The target is a DUF2835 domain-containing protein from Gammaproteobacteria, possibly just one domain of it: MQKMRFSLSISTEQYQAYYQGAAKFVRVQTEDGRTLKFPASELQKYVSHEGIQGRFEIIFDDQHKLVRLDRL

The starting binder is a nanobody of 124 residues: QVQLQQSGGGLVQAGGSLRLSCAASGRTFSVYWMGWFRQAPGKEREFVGGIDLITSSTTYADSVRGRFTISRDDAKATVYLQMNSLKPEDTAVYYCATEAPSSSYVDEVTADIWGQGTQVTVSS

This is the structural model for those sequences.
């Protein structure tokens, strides 16, 4: 199990580019200095008219399966 | 598979400017991030800057922020590094790099596929 934290401040247009694009992955910089990617759909519940704003915690297992993504 | 072909570089006096190019070929529709790195003689390779090709968002190392700008030309599958206000300390071999395709649901983005390198020399 790995736990990482990151902050996002992206517009609705930027989120839609990820969500609707061929890759469908967002890329985030974690607080410990790494870059992580995961499906854009995992952020859909946090989208507002102001895009996606906040600090998040992501947990995944050693087989790269998402366990949980929470806004803190 | 993606191949990266670099061009540009050369000798320039301090305070001058250069633009480096990195052209992607092969499965270019799978290139979603591009990074620039540099390595001076006897030093470790260091990150210079990168671009998210989905959103055009850019990031830069502190040592080049405000002087270097990354841009793109999607029609040519090419990313550029515009280097302004060059200093002798910017002398290095510059590399572009991208991630290999991955099907993992959650994964770290790494620089897996590299260009051949381009020498930049800044004289005082």
């Amino acid at each position: 199990m790995q736990k990482m934290r990151f902050s996002l401040s992206i517009s609705t247009e930027q989120y839609q580019a990820y969500y609707q694009g061929a890759a469908k992955f967002v890329r985030v910089q974690t607080e410990d200095g790494r870059t992580l990617k995961f499906p854009a759909s995992e952020l859909q519940k946090y989208v507002s008219h102001e895009g996606i704003q906040g600090r998040f915690e992501i947990i995944f297992d050693d087989q790269h399966k998402l366990v949980r993504l929470d806004r803190l | 598979q993606v191949q990266l072909q670099q061009s540009g570089g050369g000798l320039v006096q301090a305070g001058g400017s250069l633009r480096l190019s990195c052209a992607a070929s092969g499965r270019t529709f799978s290139v979603y991030w591009m990074g620039w790195f540099r390595q001076a003689p006897g030093k470790e390779r260091e990150f210079v800057g990168g671009i998210d090709l989905i959103t055009s968002s850019t990031t830069y190392a502190d040592s080049v922020r405000g002087r270097f700008t990354i841009s793109r030309d999607d029609a040519k599958a090419t990313v550029y590094l515009q280097m302004n206000s060059l200093k002798p300390e910017d002398t290095a071999v510059y590399y572009c790099a991208t991630e290999a395709p991955s099907s993992s649901y959650v994964d770290e983005v790494t620089a897996d596929i590299w260009g051949q390198g381009t020498q930049v020399t800044v004289s005082s």

Residues are numbered sequentially along each chain, without an antibody numbering scheme. The nanobody's CDR3 runs beside a target strand, pairing backbones with its T35 and K37 and reaching a hydrophobic patch around its L36 and F60. CDR2 meets a target helix carrying Q14, A17 and Y18, while CDR1 sits by the target's A23 and R27.

All structures and binding changes here are computed by a model, and none is measured. Each candidate is built from the best design so far, the incumbent, and compared with it.

## Candidate 1: S102M + V106L

Together, S102M + V106L are predicted to destabilize the complex severely. Both lie in CDR3, where S102 only grazes the target's K37 and V106 nestles against its L36, I58, F60 and L66. The model cannot place the variant reliably, so there are no new contacts to explain the loss. The starting design remains the incumbent.

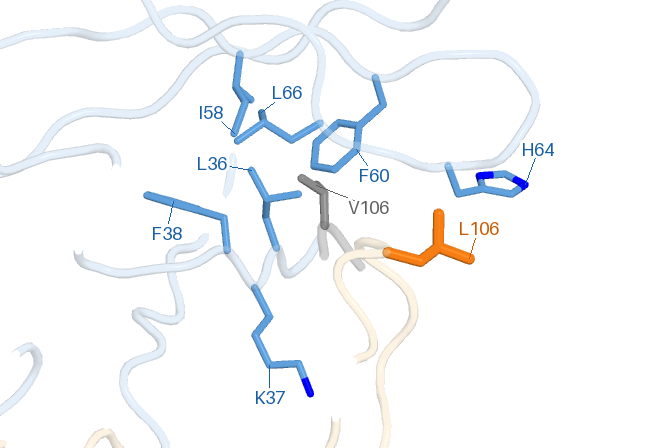
V106L by target L36, I58, F60 and L66, with the old side chain in gray, the new one in orange and target residues in blue. Each close-up shows one of several predicted models, with close polar atoms joined by dashes; a bond that most other predictions lack is treated as absent in the text.

## Candidate 2: S102M

On its own, S102M is strongly disfavored by the calculation. A long, nonpolar methionine replaces a small serine at the rim of the interface, and the binding mode becomes uncertain. The methionine is thus enough to upset this design, though serine's faint contact with the target's K37 does not explain why.

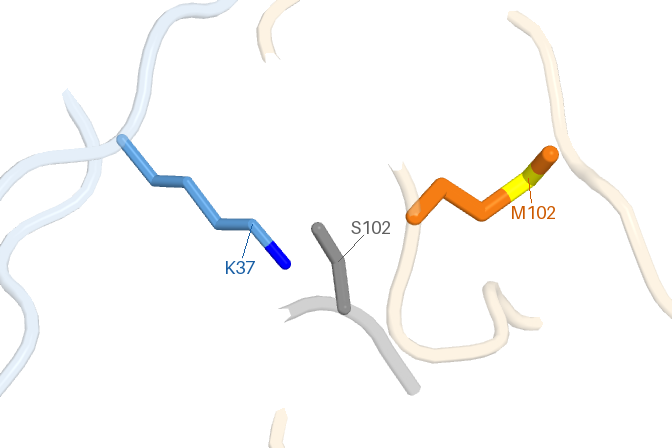
S102M near target K37, with the variant laid onto the earlier design's pose.

## Candidate 3: Y32L + D107P

The calculation heavily disfavors Y32L + D107P, and no dependable arrangement emerges. In the incumbent, CDR1's Y32 rests on the target's A23 and R27, and CDR3's D107 forms a backbone hydrogen bond with its K37. Proline has no backbone NH and suits strand pairing poorly, which makes it a plausible culprit, but the leucine may share the blame.

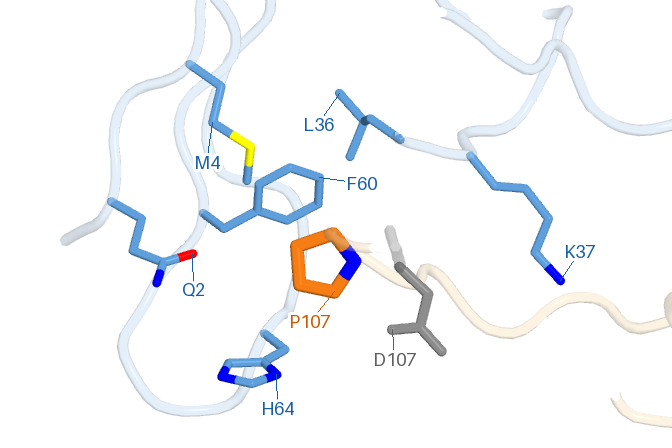
D107P with target L36, K37 and H64 nearby.

## Candidate 4: T55D

T55D is predicted to destabilize the complex. This CDR2 threonine lies against the target's helix at Q14 and Y18, and with aspartate the pose is in doubt. Trading a methyl group for a negative charge probably suits the face of a tyrosine ring badly.

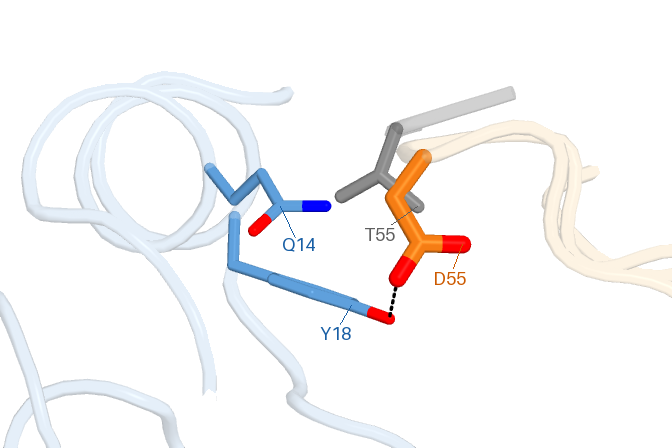
T55D beside target Q14 and Y18.

## Candidate 5: D52E

D52E is sharply disfavored by the calculation. The CDR2 aspartate touches the target's Y18 and hydrogen-bonds to it. Glutamate keeps the charge and adds just one methylene, yet the model can no longer settle on a placement. The likely lesson is that this bond depends on reach as well as chemistry.

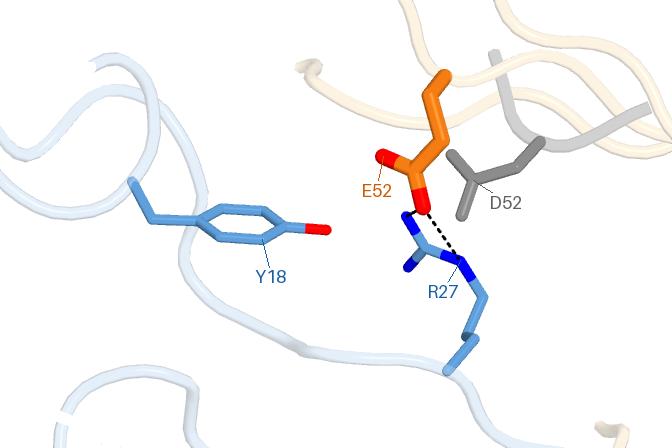
D52E next to target Y18 and R27.

## Candidate 6: D107E + E108F

D107E + E108F is predicted to stabilize the complex and becomes the incumbent. In CDR3, E107 keeps the backbone bond to the target's K37 and adds a salt bridge with it. E108 touched only the target's R34, whereas F108 also reaches its M4, L36 and F60, a nonpolar surface that should suit an aromatic ring better than a carboxylate. Either substitution could account for the gain. Elsewhere, the binder's T59 now meets the target's Q29, and its V106 meets the target's F38.

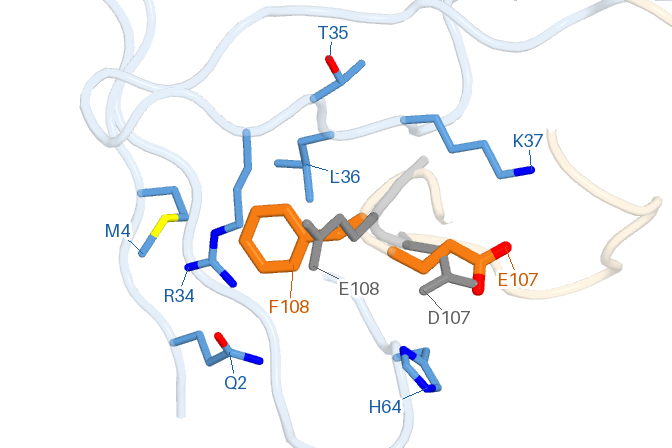
D107E + E108F among target M4, R34, L36 and K37.

## Candidate 7: S104T + Y105W

A large destabilization is predicted for S104T + Y105W. At this end of CDR3, S104 touches the target's H64, and Y105 lies on its P39 and L66 while hydrogen-bonding to its E42. Tryptophan is bulkier and lacks the hydroxyl, and threonine adds a branch near the backbone. With no trustworthy structure, their effects cannot be separated.

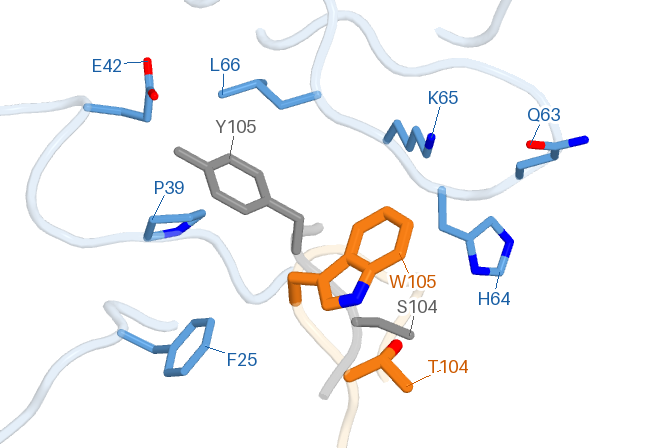
S104T + Y105W near target P39, E42, H64 and L66.

## Candidate 8: I54V + T55I

The calculation favors I54V + T55I, and both are carried forward. In CDR2, the smaller V54 keeps hold of the target's A17 and Y18 but gives up its A23. I55 covers the target's Q14 and Y18, as threonine did, with hydrocarbon in place of a hydroxyl, and the binder's D52 gains contact with the target's R27. A more hydrophobic position 55 would fit the earlier setback with aspartate, though valine may contribute too.

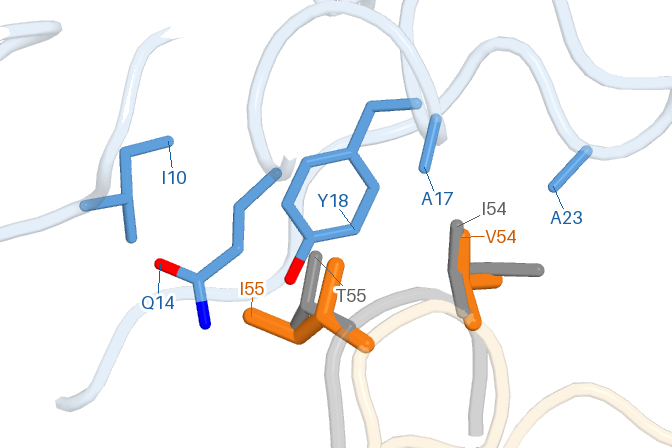
I54V + T55I against target Q14, A17, Y18 and A23.

## Candidate 9: T59R

T59R leaves the predicted stability essentially unchanged. The CDR2 arginine retains threonine's contact with the target's Q29 and adds a hydrogen bond to its T35. Such a bond may only just repay the cost of displacing water and pinning down a flexible side chain. The incumbent keeps T59.

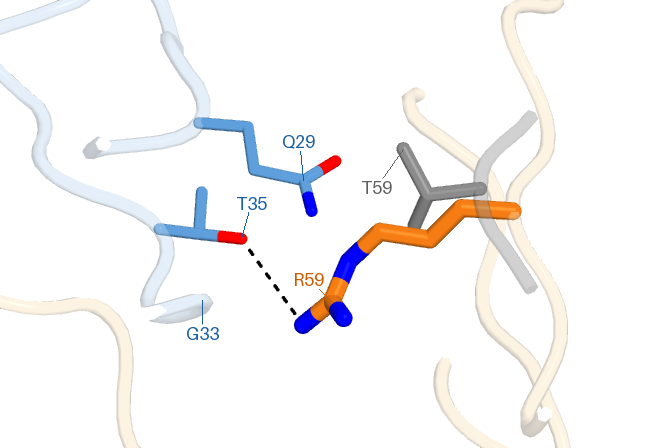
T59R by target Q29 and T35.

## Candidate 10: D52F + E99L

D52F + E99L is predicted to destabilize the complex greatly. The binder loses D52, which hydrogen-bonds to the target's Y18, and CDR3's E99, which forms salt bridges with its R27 and K37. Neither nonpolar replacement can make those bonds, and the docking becomes unreliable. This positively charged stretch probably needs acidic partners, although the two losses are not tested separately.

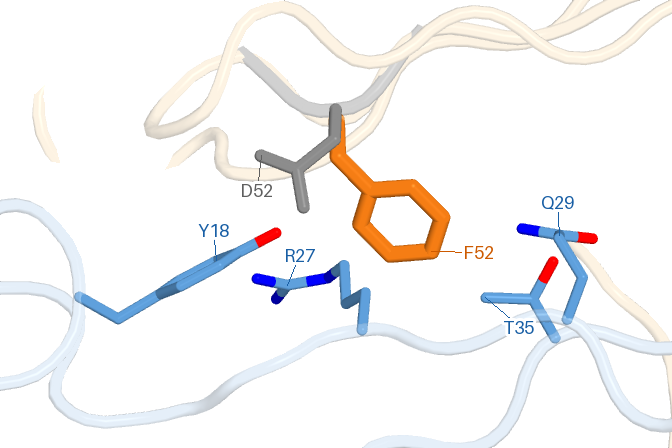
D52F near target Y18 and R27, with the variant laid onto the earlier design's pose.

## Candidate 11: S102F + F108N

The calculation comes down hard against S102F + F108N and offers no credible pose. Phenylalanine puts a rigid ring where serine skimmed the target's K37. Asparagine removes the ring that covered the target's M4, L36 and F60, substituting a small polar amide. Uncovering that patch is a reasonable explanation, but position 102 has already proved sensitive on its own.

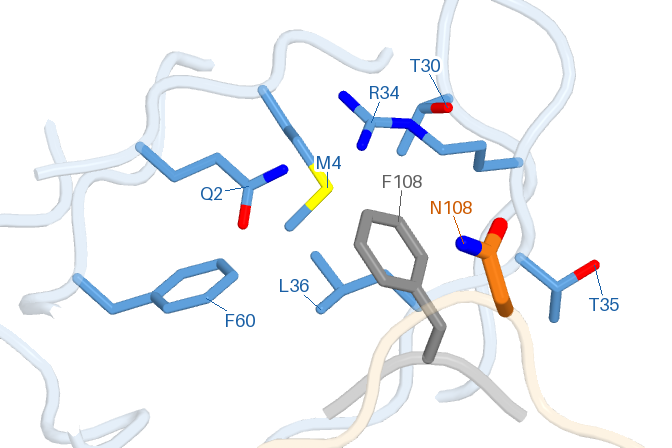
F108N facing target M4, R34, L36 and F60.

## Candidate 12: I55L + V106S

I55L + V106S is strongly disfavored, with the nanobody's placement left unresolved. Leucine rearranges the branching of the side chain that meets the target's Q14 and Y18. Serine is the more drastic change, putting a small hydroxyl where valine sat among the target's L36, F38, F60 and L66. Lost hydrophobic burial is the likelier cause, though the pair cannot establish it.

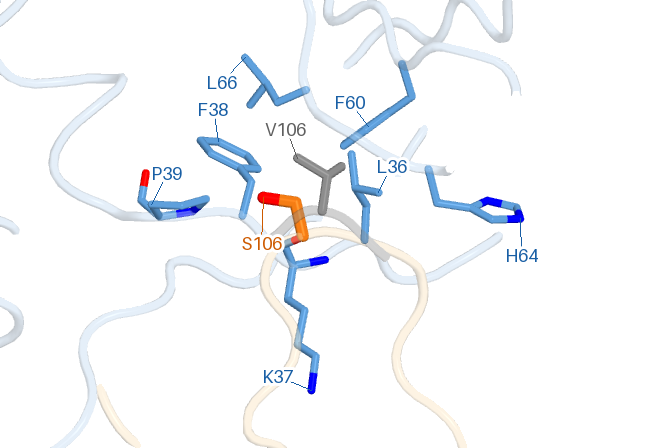
V106S among target L36, F38, F60 and L66.

## Candidate 13: Y32I + V109T

The complex is predicted to be far less stable with Y32I + V109T. By now, the binder's Y32 touches only the target's A23. CDR3's V109 pairs its backbone with the target's T35 and leans on its R27 and K37. Threonine has valine's shape but may be too polar for the hydrocarbon stems of those side chains. The modelled structure is too uncertain to test that idea or clear the isoleucine.

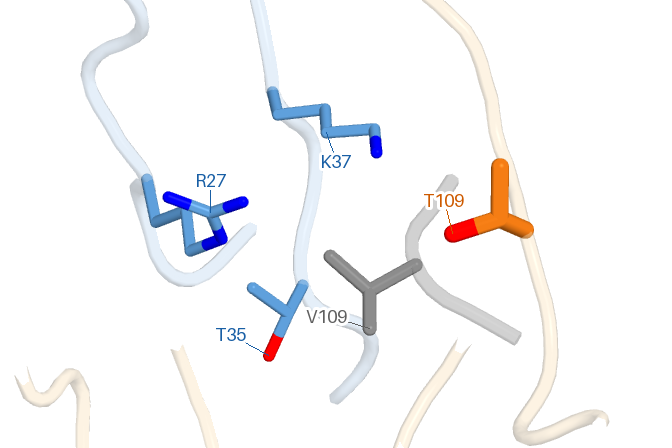
V109T beside target R27, T35 and K37, with the variant laid onto the earlier design's pose.

## Candidate 14: S102M

Made on the current incumbent, S102M is disfavored by the calculation, though less severely than on the starting design. This time the pose is interpretable: methionine reaches the target's F25 and K37, where serine hardly made contact. The binder's E99 also draws against the target's K37, but its V109 loses the target's R27. The new contacts may come at a cost to neighboring ones, and S102 stays.

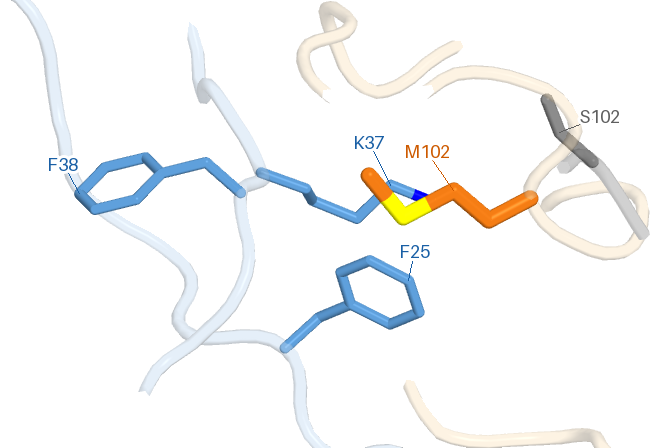
S102M with target F25 and K37.

## Candidate 15: S102M + V106L

On this background, S102M + V106L is predicted to stabilize the complex and takes over as incumbent. M102 again lies against the target's F25 and K37. L106 keeps the target's L36, F38 and F60 and gains its I58, while losing its L66 and the backbone pairing with its H64. The binder's D52, T59 and E107 also lose some packing.

Since methionine alone is disfavored, leucine makes the difference here, perhaps by filling the pocket more deeply. Yet the same pair fares very badly on the starting design, so its value evidently depends on the substitutions adopted since.

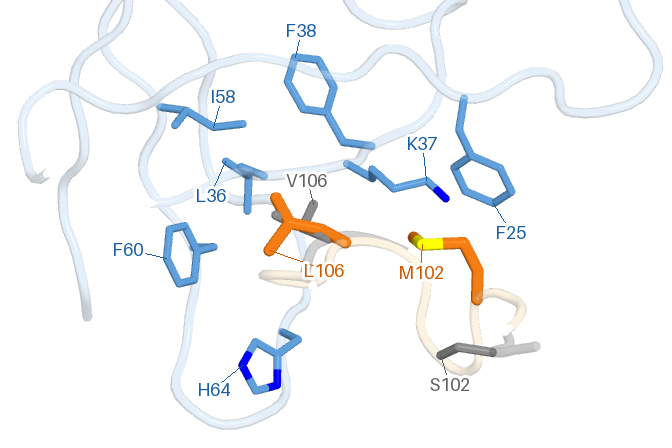
S102M + V106L among target F25, L36, K37, F38, I58 and F60.

## Candidate 16: Y105R

Y105R is predicted to destabilize the complex substantially. Tyrosine covers the target's P39 and L66 and hydrogen-bonds to its E42. Arginine might seem a natural partner for that glutamate, but in the model it leaves all of these contacts behind and merely brushes the target's F25 and K37. The binder's L106 also slips from the target's I58 toward its L66. Small gains elsewhere do not compensate, suggesting that tyrosine's shape and hydroxyl matter more than an opposite charge.

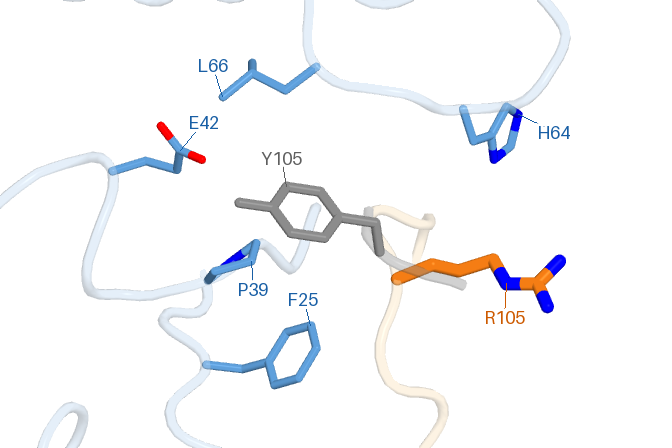
Y105R with target F25, P39, E42 and L66.

## Candidate 17: Y105H + E107S

The calculation strongly disfavors Y105H + E107S. S107 preserves the backbone bond to the target's K37, but H105 loses tyrosine's contacts and only skims the target's F25, K37 and H64. The binder's M102 also lets go of the target's F25, and its V109 of the target's K37. Histidine may be too short to stand in for tyrosine, although the lost charge at 107 could also count.

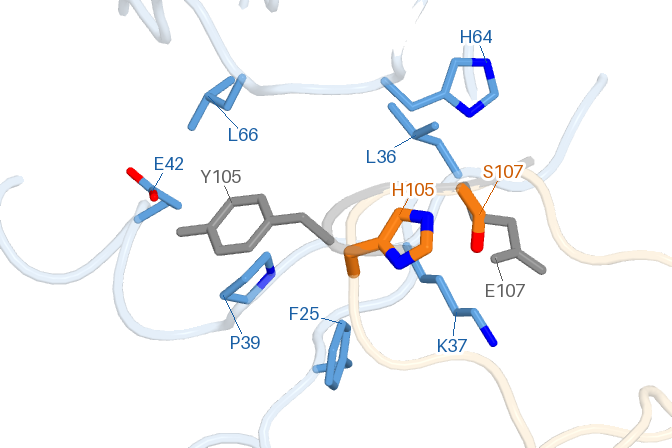
Y105H + E107S near target F25, K37, P39, E42 and H64.

## Candidate 18: L106D + F108L

L106D + F108L brings a steep predicted loss of stability, and the model finds no convincing way to dock it. Aspartate would bury a charge among the target's L36, F38, I58 and F60, which is usually costly. Leucine at 108 stays nonpolar but offers less surface than the ring spanning the target's M4, T30, R34, L36 and F60. The charge is the stronger suspect, though neither change is isolated.

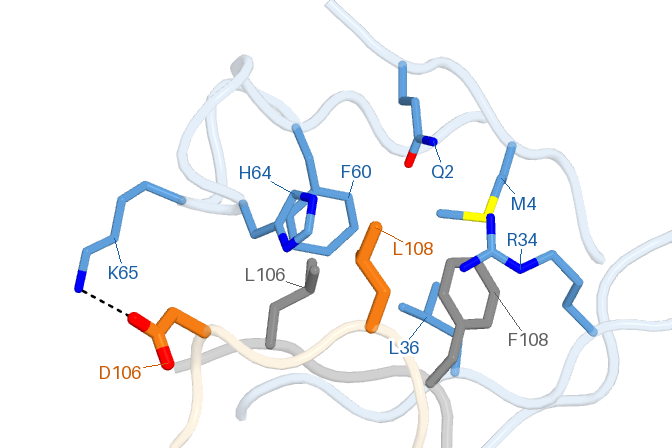
L106D + F108L by target M4, R34, L36 and F60.

## Candidate 19: Y32M

Y32M is favored by the calculation and becomes the incumbent. Where the CDR1 tyrosine touched only the target's A23, methionine settles among its Y18, F25, R27 and K37. The binder's D52 also gains a salt bridge with the target's R27. A flexible, unbranched chain may reach a recess that the ring misses. Leucine and isoleucine fared poorly here, but always alongside another substitution, so their own fit is unknown.

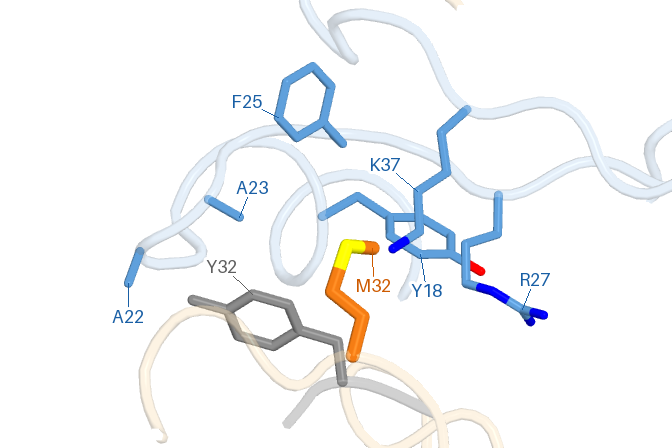
Y32M among target Y18, A23, F25, R27 and K37.

## The resulting design

The best design overall carries Y32M + I54V + T55I + S102M + V106L + D107E + E108F. It is predicted to form a far more stable complex than the starting nanobody, and its interface is modelled with confidence.

Its sequence is: QVQLQQSGGGLVQAGGSLRLSCAASGRTFSVMWMGWFRQAPGKEREFVGGIDLVISSTTYADSVRGRFTISRDDAKATVYLQMNSLKPEDTAVYYCATEAPMSSYLEFVTADIWGQGTQVTVSS

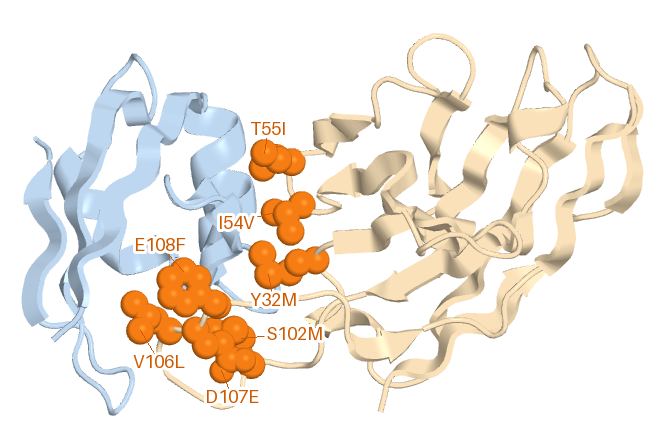
The whole final complex, with the target in pale blue, the binder in pale orange and side chains that differ from the start as orange spheres.

## What this target wants

The predictions favor a CDR3 that pairs its backbone, through binder positions 107 and 109, with the target's K37 and T35, and covers the neighboring hydrophobic patch. The preferred design puts leucine at 106 against the target's L36, F38, I58 and F60, and phenylalanine at 108 over its M4, L36 and F60. At 105, no tested variant improves on tyrosine, which combines a ring against the target's P39 and L66 with a hydrogen bond to its E42.

Around the target's Y18, R27 and K37, the calculation favors acids flanked by nonpolar side chains. The binder's D52 and E99 supply the charge, V54 and I55 cover the helix, and M32 reaches toward the target's F25. Methionine at 102 is favored only with L106, and only in the already improved background.

The predictions argue against lengthening D52, putting an acid at 55 or swapping Y105 for arginine. Less directly, because the evidence comes from paired substitutions, they discourage polar side chains at 106, 108 and 109, proline at 107, and stripping the acids from 52 and 99.